Exploring a minibinder for a bacterial DUF4194 domain-containing protein

The target, a bacterial DUF4194 domain-containing protein: MPVKSPEETQRIIQTLLRGYQFSDSDLMRPDYERWYATLDRHFDWFQDHLSLSGFSLVRDKQVIFLEKENKILSQEEKQAVVVLYLLTDLWLEKGKTYGDLFQASVAWTELDWFRDGYGREYLSQVGIEDGNDAALEQLFRRLAGKGLLEVNLEARTLTLRRPAERLINLARRIHQQLDRQEITEAEEGDADE

The starting minibinder, 63 residues long: MSKEFLREIIEFLKENGGNPERFLEFLKSVAGELDDEEFVQVLALHLYYRILYREEKRRRRRR

The site on the target is mostly helical. It includes a nonpolar surface around V81, V82, Y85, L167, I168 and A171, the tyrosines Y118 and Y122, and charged residues such as K78, D89 and E93. The binder lays helix 3 across this site, with helix 2 near Y122 and helix 1 near L178. Residues numbered 63 or below here are the binder's, and all higher numbers are the target's.

All structures and outcomes are computed, and none has been measured. Each round makes one or more swaps in the parent sequence, meaning the best design so far, and is judged against it.

Round 1. What does R50H do in helix 3, where the arginine forms salt bridges with target D89 and E93? Prediction: The predicted affinity falls, and the swap is dropped. Histidine rests against Y85 and hydrogen-bonds to D89, but the salt bridges are gone. A shorter, mostly neutral side chain probably suits this acidic patch less well.

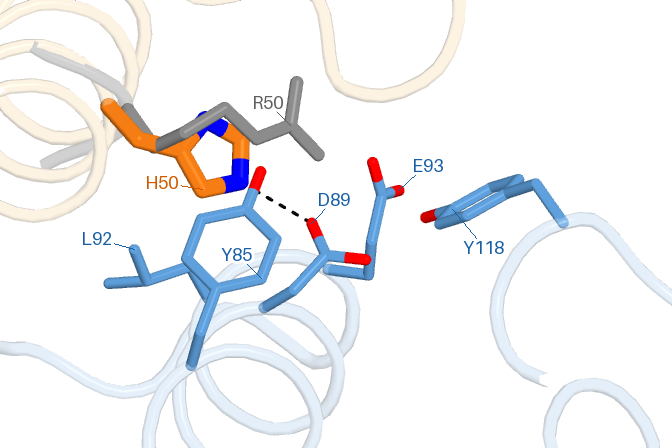
R50H, with the old side chain in gray, the new one in orange, and target residues including Y85, D89 and E93 in blue. These views use one predicted model apiece and draw its polar contacts as dashes; the description keeps to bonds found in a majority of the models.

Round 2. In helix 3, L45 touches target A171 and I174, while Y48 lies against A171, R172 and H175. How does L45I+Y48V fare? Prediction: The predicted effect is strongly negative, so the parent sequence stands. The binder cannot be placed reliably on the target, which leaves no contacts to interpret, and this round cannot divide the blame between the swaps.

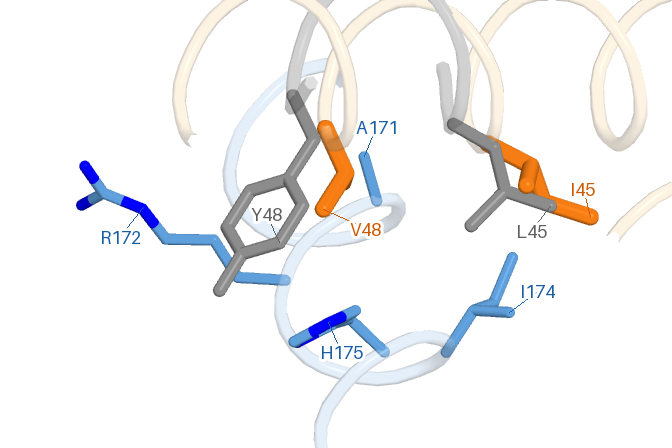
L45I+Y48V with target A171, R172, I174 and H175.

Round 3. What follows from L24Q, at a helix 2 leucine that sits against target E121 and Y122? Prediction: The predicted affinity falls, and leucine stays. Glutamine contacts Y118 and hydrogen-bonds to its backbone, while binder P20 loses its backbone hydrogen bond to Y122. The new polar contact seems a poor trade for packing against Y122.

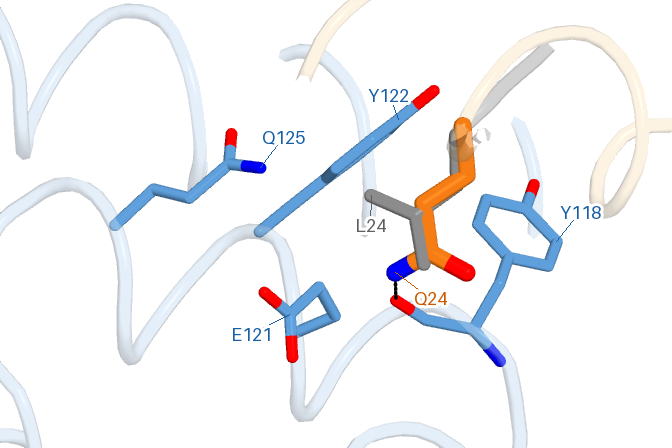
L24Q beside target Y118, E121 and Y122.

Round 4. L27 in helix 2 leans on target Y122, and V40 in helix 3 only grazes L73, V81, L167 and L170. What happens with L27I+V40N? Prediction: The predicted affinity falls sharply, and neither swap is kept. I27 just brushes Q125, while N40 meets L73 and K78. Putting a polar amide in nonpolar surroundings may be costly, though neither swap is tested alone.

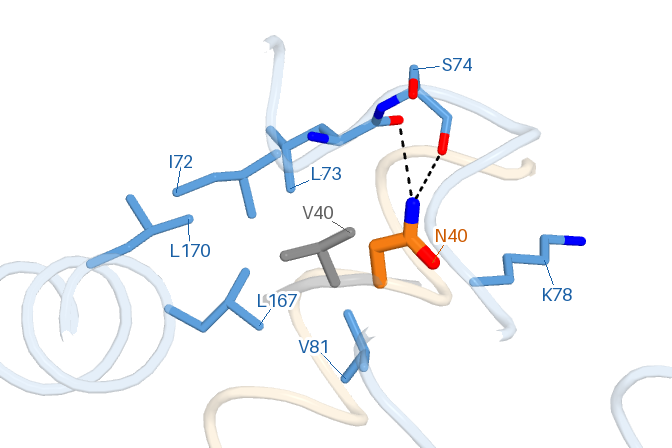
V40N among target L73, K78, V81, L167 and L170.

Round 5. Does L6Y matter in helix 1, where the leucine makes only glancing contact with target I174 and L178? Prediction: The predicted affinity is about the same, and the parent sequence is retained. Tyrosine merely skims L178, so its larger ring apparently finds little extra surface to cover.

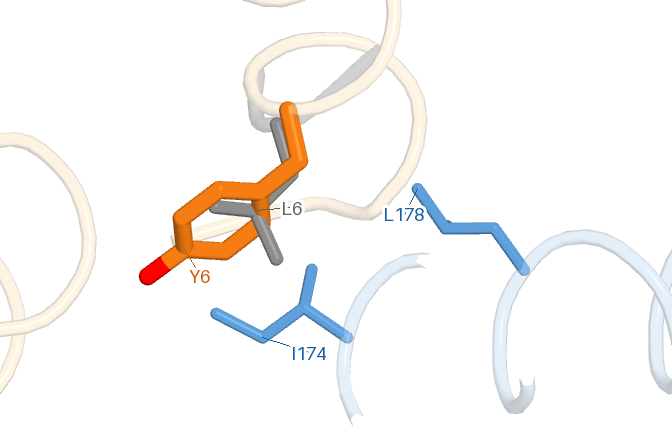
L6Y near target I174 and L178.

Round 6. F39 in helix 3 nestles against target K78, V82 and V126. What is the effect of F39W? Prediction: The predicted affinity rises, and W39 enters the parent sequence. Tryptophan keeps those partners and also reaches V81, probably because its broader ring covers the nonpolar surface more fully. Neighbors shift too, with binder F23 meeting target Y122 as L27, L43 and H46 lose contact with it.

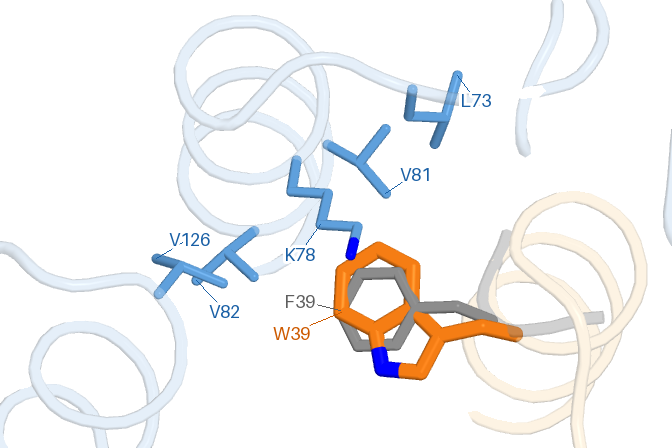
F39W with target K78, V81, V82 and V126.

Round 7. R50 now forms a salt bridge with target D89, and R63, at the binder's tail, has no lasting contact. What comes of R50K+R63N? Prediction: The predicted effect is positive, and both swaps are carried forward. Lysine pairs with both D89 and E93 and lies against L92, whereas N63 still has no steady partner. The contacts point to position 50, although this round alone cannot establish that.

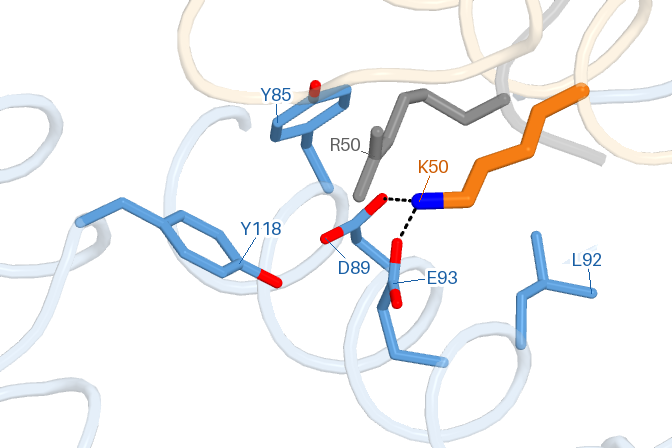
R50K beside target D89, L92 and E93.

Round 8. L24 contacts target E121 and Y122, while L47 in helix 3 sits among Y85, T88, D89 and I168. Where does L24Y+L47M lead? Prediction: There is a large fall in predicted affinity, and the pair is discarded. Y24 adds contact with Y118 and a hydrogen bond to E121, while M47 exchanges D89 and I168 for L167. Binder F23 also leaves target Y122. Either new shape could be disturbing the fit.

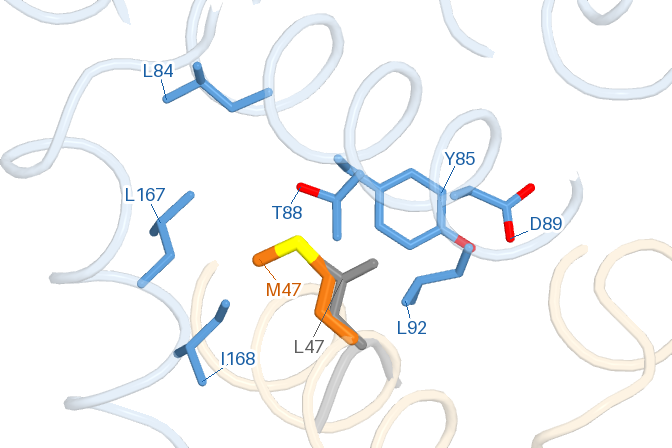
L47M among target Y85, T88, D89, L167 and I168.

Round 9. What about L43P, at a helix 3 leucine resting on target Y85? Prediction: The predicted effect is strongly negative, and L43 remains. Proline still touches Y85, but binder W39 loses V81. Proline lacks the backbone amide hydrogen that a helix relies on, so it likely strains the main binding helix.

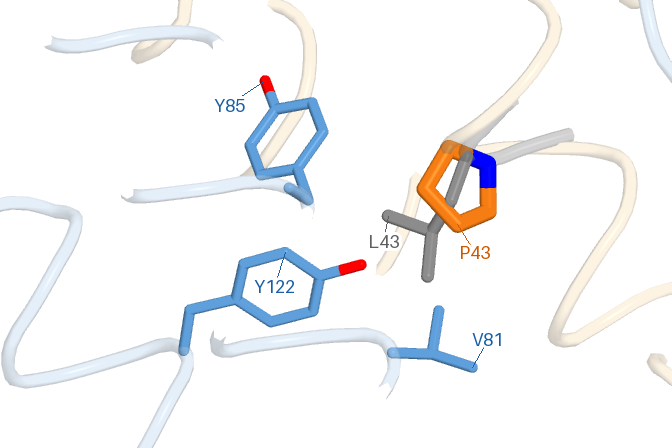
L43P with target V81, Y85 and Y122.

Round 10. How does the design respond to L47T+Y48N, given that L47 meets target Y85, T88, D89 and I168, and Y48 meets A171, R172 and H175? Prediction: The predicted affinity falls steeply, leaving the parent sequence as it is. T47 retains only T88 and I168, and N48 hydrogen-bonds to R172 but gives up A171 and H175. Together, these smaller polar residues probably leave the center of the interface underfilled.

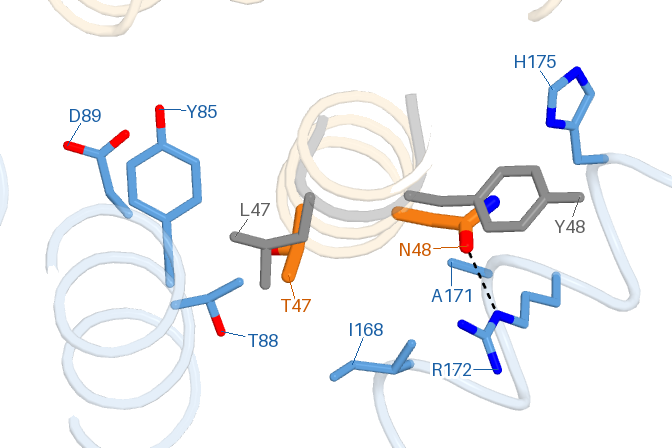
L47T+Y48N with target Y85, T88, I168, A171, R172 and H175.

Round 11. L43 touches target Y85, and farther along helix 3, R54 contacts L92 and hydrogen-bonds to its backbone. What does L43Y+R54V bring? Prediction: The predicted effect is roughly neutral, and the swaps are not adopted. Y43 spreads across V81, V82, Y85 and Y122, while V54 touches L92 without the hydrogen bond. A gain and a loss may cancel, or both swaps may matter little.

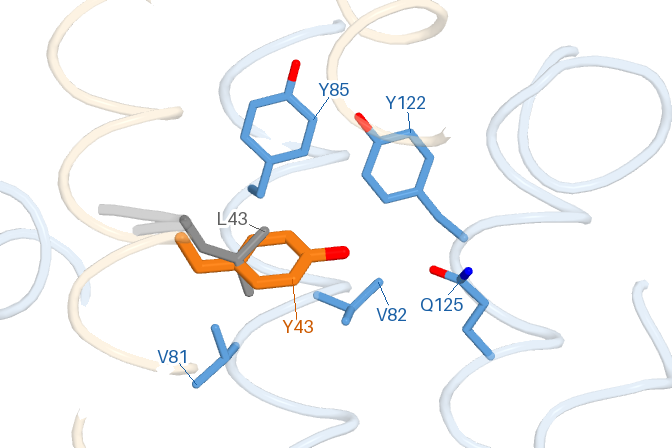
L43Y beside target V81, V82, Y85 and Y122.

Round 12. K50 bridges to target D89 and E93 and lies against L92. What if K50R restores the arginine while N63 stays? Prediction: The predicted affinity falls, so lysine is kept. Arginine pairs with D89 but misses E93 and L92. This isolates lysine's contribution to round 7, and since the charge is the same, side-chain shape is the likely difference.

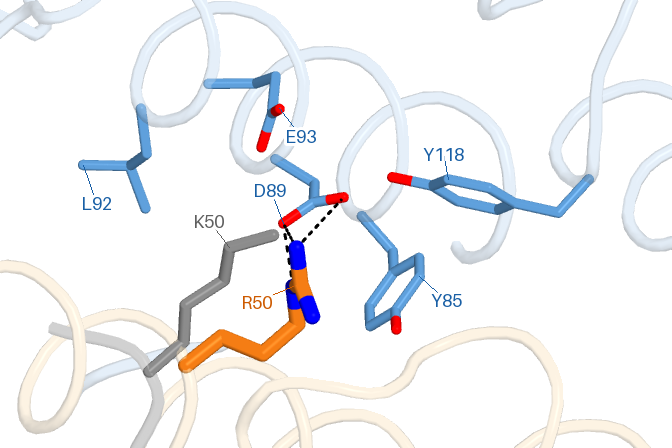
K50R near target D89, L92 and E93.

Round 13. In helix 1, R7 makes salt bridges with target E182 and E185. How does R7Y turn out? Prediction: The predicted affinity hardly moves, and the parent sequence keeps R7. Tyrosine gives up the salt bridges and settles against L178. These peripheral charge pairs may be worth little, or the new packing may compensate.

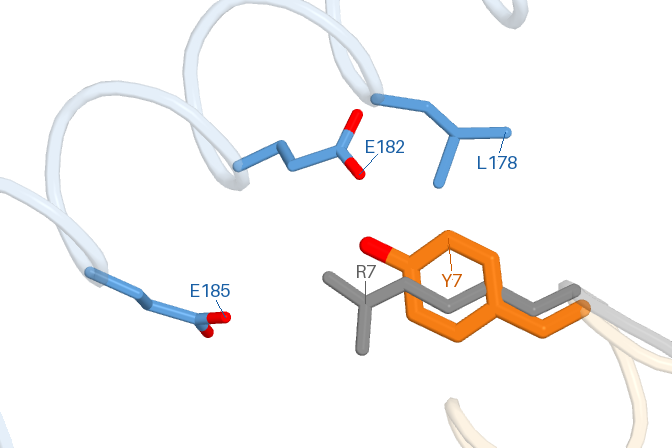
R7Y with target L178, E182 and E185.

Round 14. What does Y48V do alone, replacing the ring that lies against target A171, R172 and H175? Prediction: The predicted effect is negative and large, and tyrosine stays. Valine still touches A171 and R172 but falls short of H175, as asparagine does in round 10. The reach and broad face of the aromatic ring appear to be important.

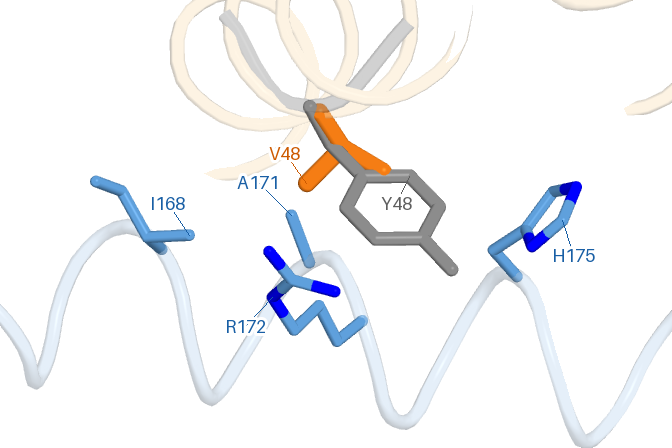
Y48V beside target A171, R172 and H175.

Round 15. And what of L45I alone, where leucine contacts target A171 and I174? Prediction: The predicted affinity falls, and the swap is set aside. Isoleucine holds I174 but loses A171, and binder F23 parts from target Y85 and Y122. The two side chains are equal in size, so branching closer to the backbone probably alters the fit.

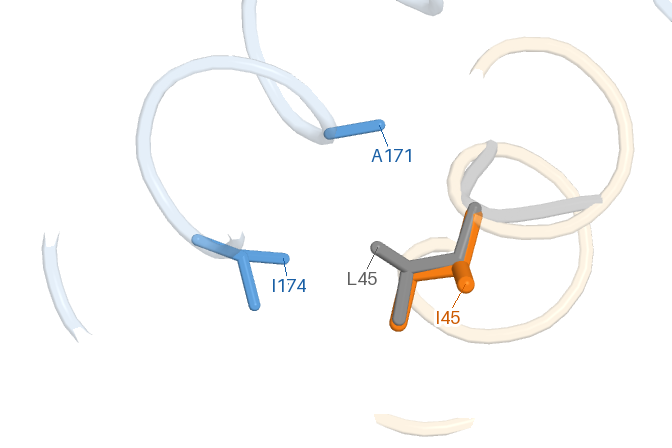
L45I next to target A171 and I174.

Round 16. K28 in helix 2 forms a salt bridge with target E121 and touches Q125, while A44 in helix 3 sits against L167. What results from K28M+A44Q? Prediction: The predicted affinity falls a long way, and neither swap is retained. M28 keeps Q125 without the salt bridge, and Q44 only brushes V81, L167, L170 and A171. The lost charge, a larger polar group facing nonpolar residues, or both could be responsible.

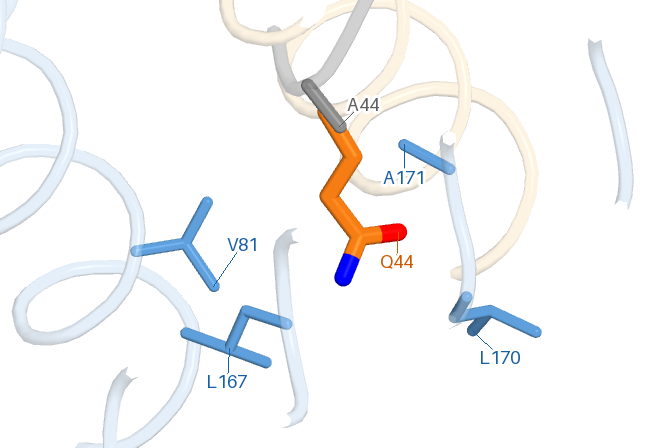
A44Q among target V81, L167, L170 and A171.

Round 17. V40 now rests on target V81. What difference does V40M make? Prediction: The predicted effect is negative, and valine remains. Methionine keeps V81 and adds L167, while binder R58 loses its hydrogen bond to the backbone of target G95. These contacts do not clearly explain the decline.

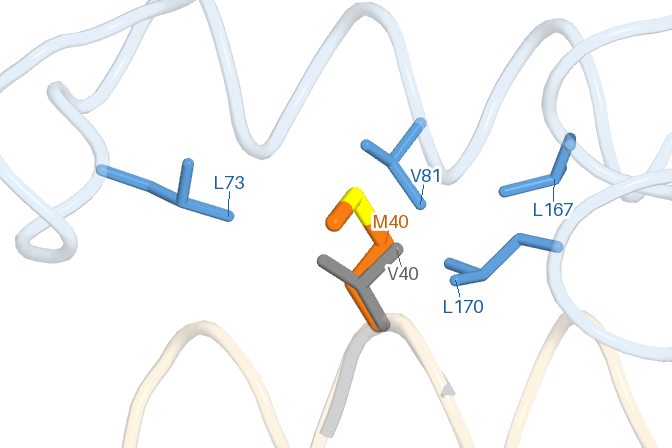
V40M with target L73, V81, L167 and L170.

Round 18. How does L47I fare at the leucine surrounded by target Y85, T88, D89 and I168? Prediction: The predicted affinity falls sharply, and L47 is kept. Isoleucine touches the same residues, so the contacts offer no explanation. Its different branching or weaker preference for helices might play a part.

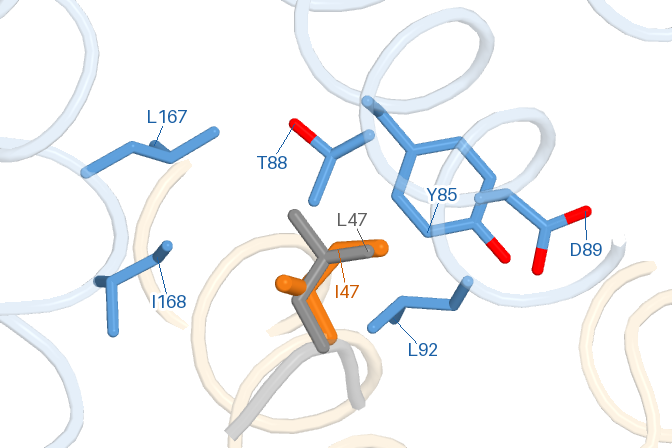
L47I among target Y85, T88, D89 and I168.

The best design overall carries F39W+R50K+R63N. Its predicted affinity is far above that of the starting design, and its interface is modelled with confidence.

Its sequence: MSKEFLREIIEFLKENGGNPERFLEFLKSVAGELDDEEWVQVLALHLYYKILYREEKRRRRRN

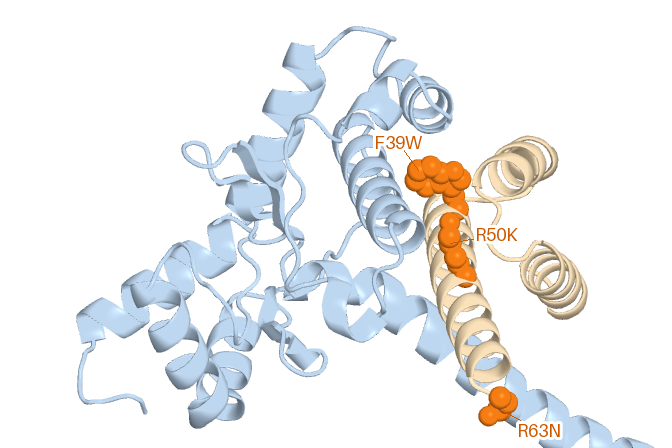
The final complex, with the target in pale blue, the binder in pale orange, and the side chains changed by F39W+R50K+R63N as orange spheres.

What does this target want from a binder? The predictions favor an interface carried by helix 3, with closely fitted nonpolar side chains. They prefer tryptophan at 39, over target K78, V81, V82 and V126, and a tyrosine at 48 that reaches H175. Leucine is favored at 45 and especially at 47, where even isoleucine is a poor substitute. At 50, lysine suits the acidic D89 and E93 better than arginine, which in turn does better than histidine. Valine is preferred to methionine at 40, and in helix 2, leucine is preferred to glutamine at 24.

The predictions argue against proline within helix 3, a small side chain at 48, and branching near the backbone at 45 or 47. Polar residues at 40, 44, 47 and 48 also look risky, though they appear only in paired swaps. Positions 6 and 7 in helix 1 accept tyrosine with little predicted change. Extra contacts alone do not ensure higher predicted affinity, and shape appears to matter as much as size.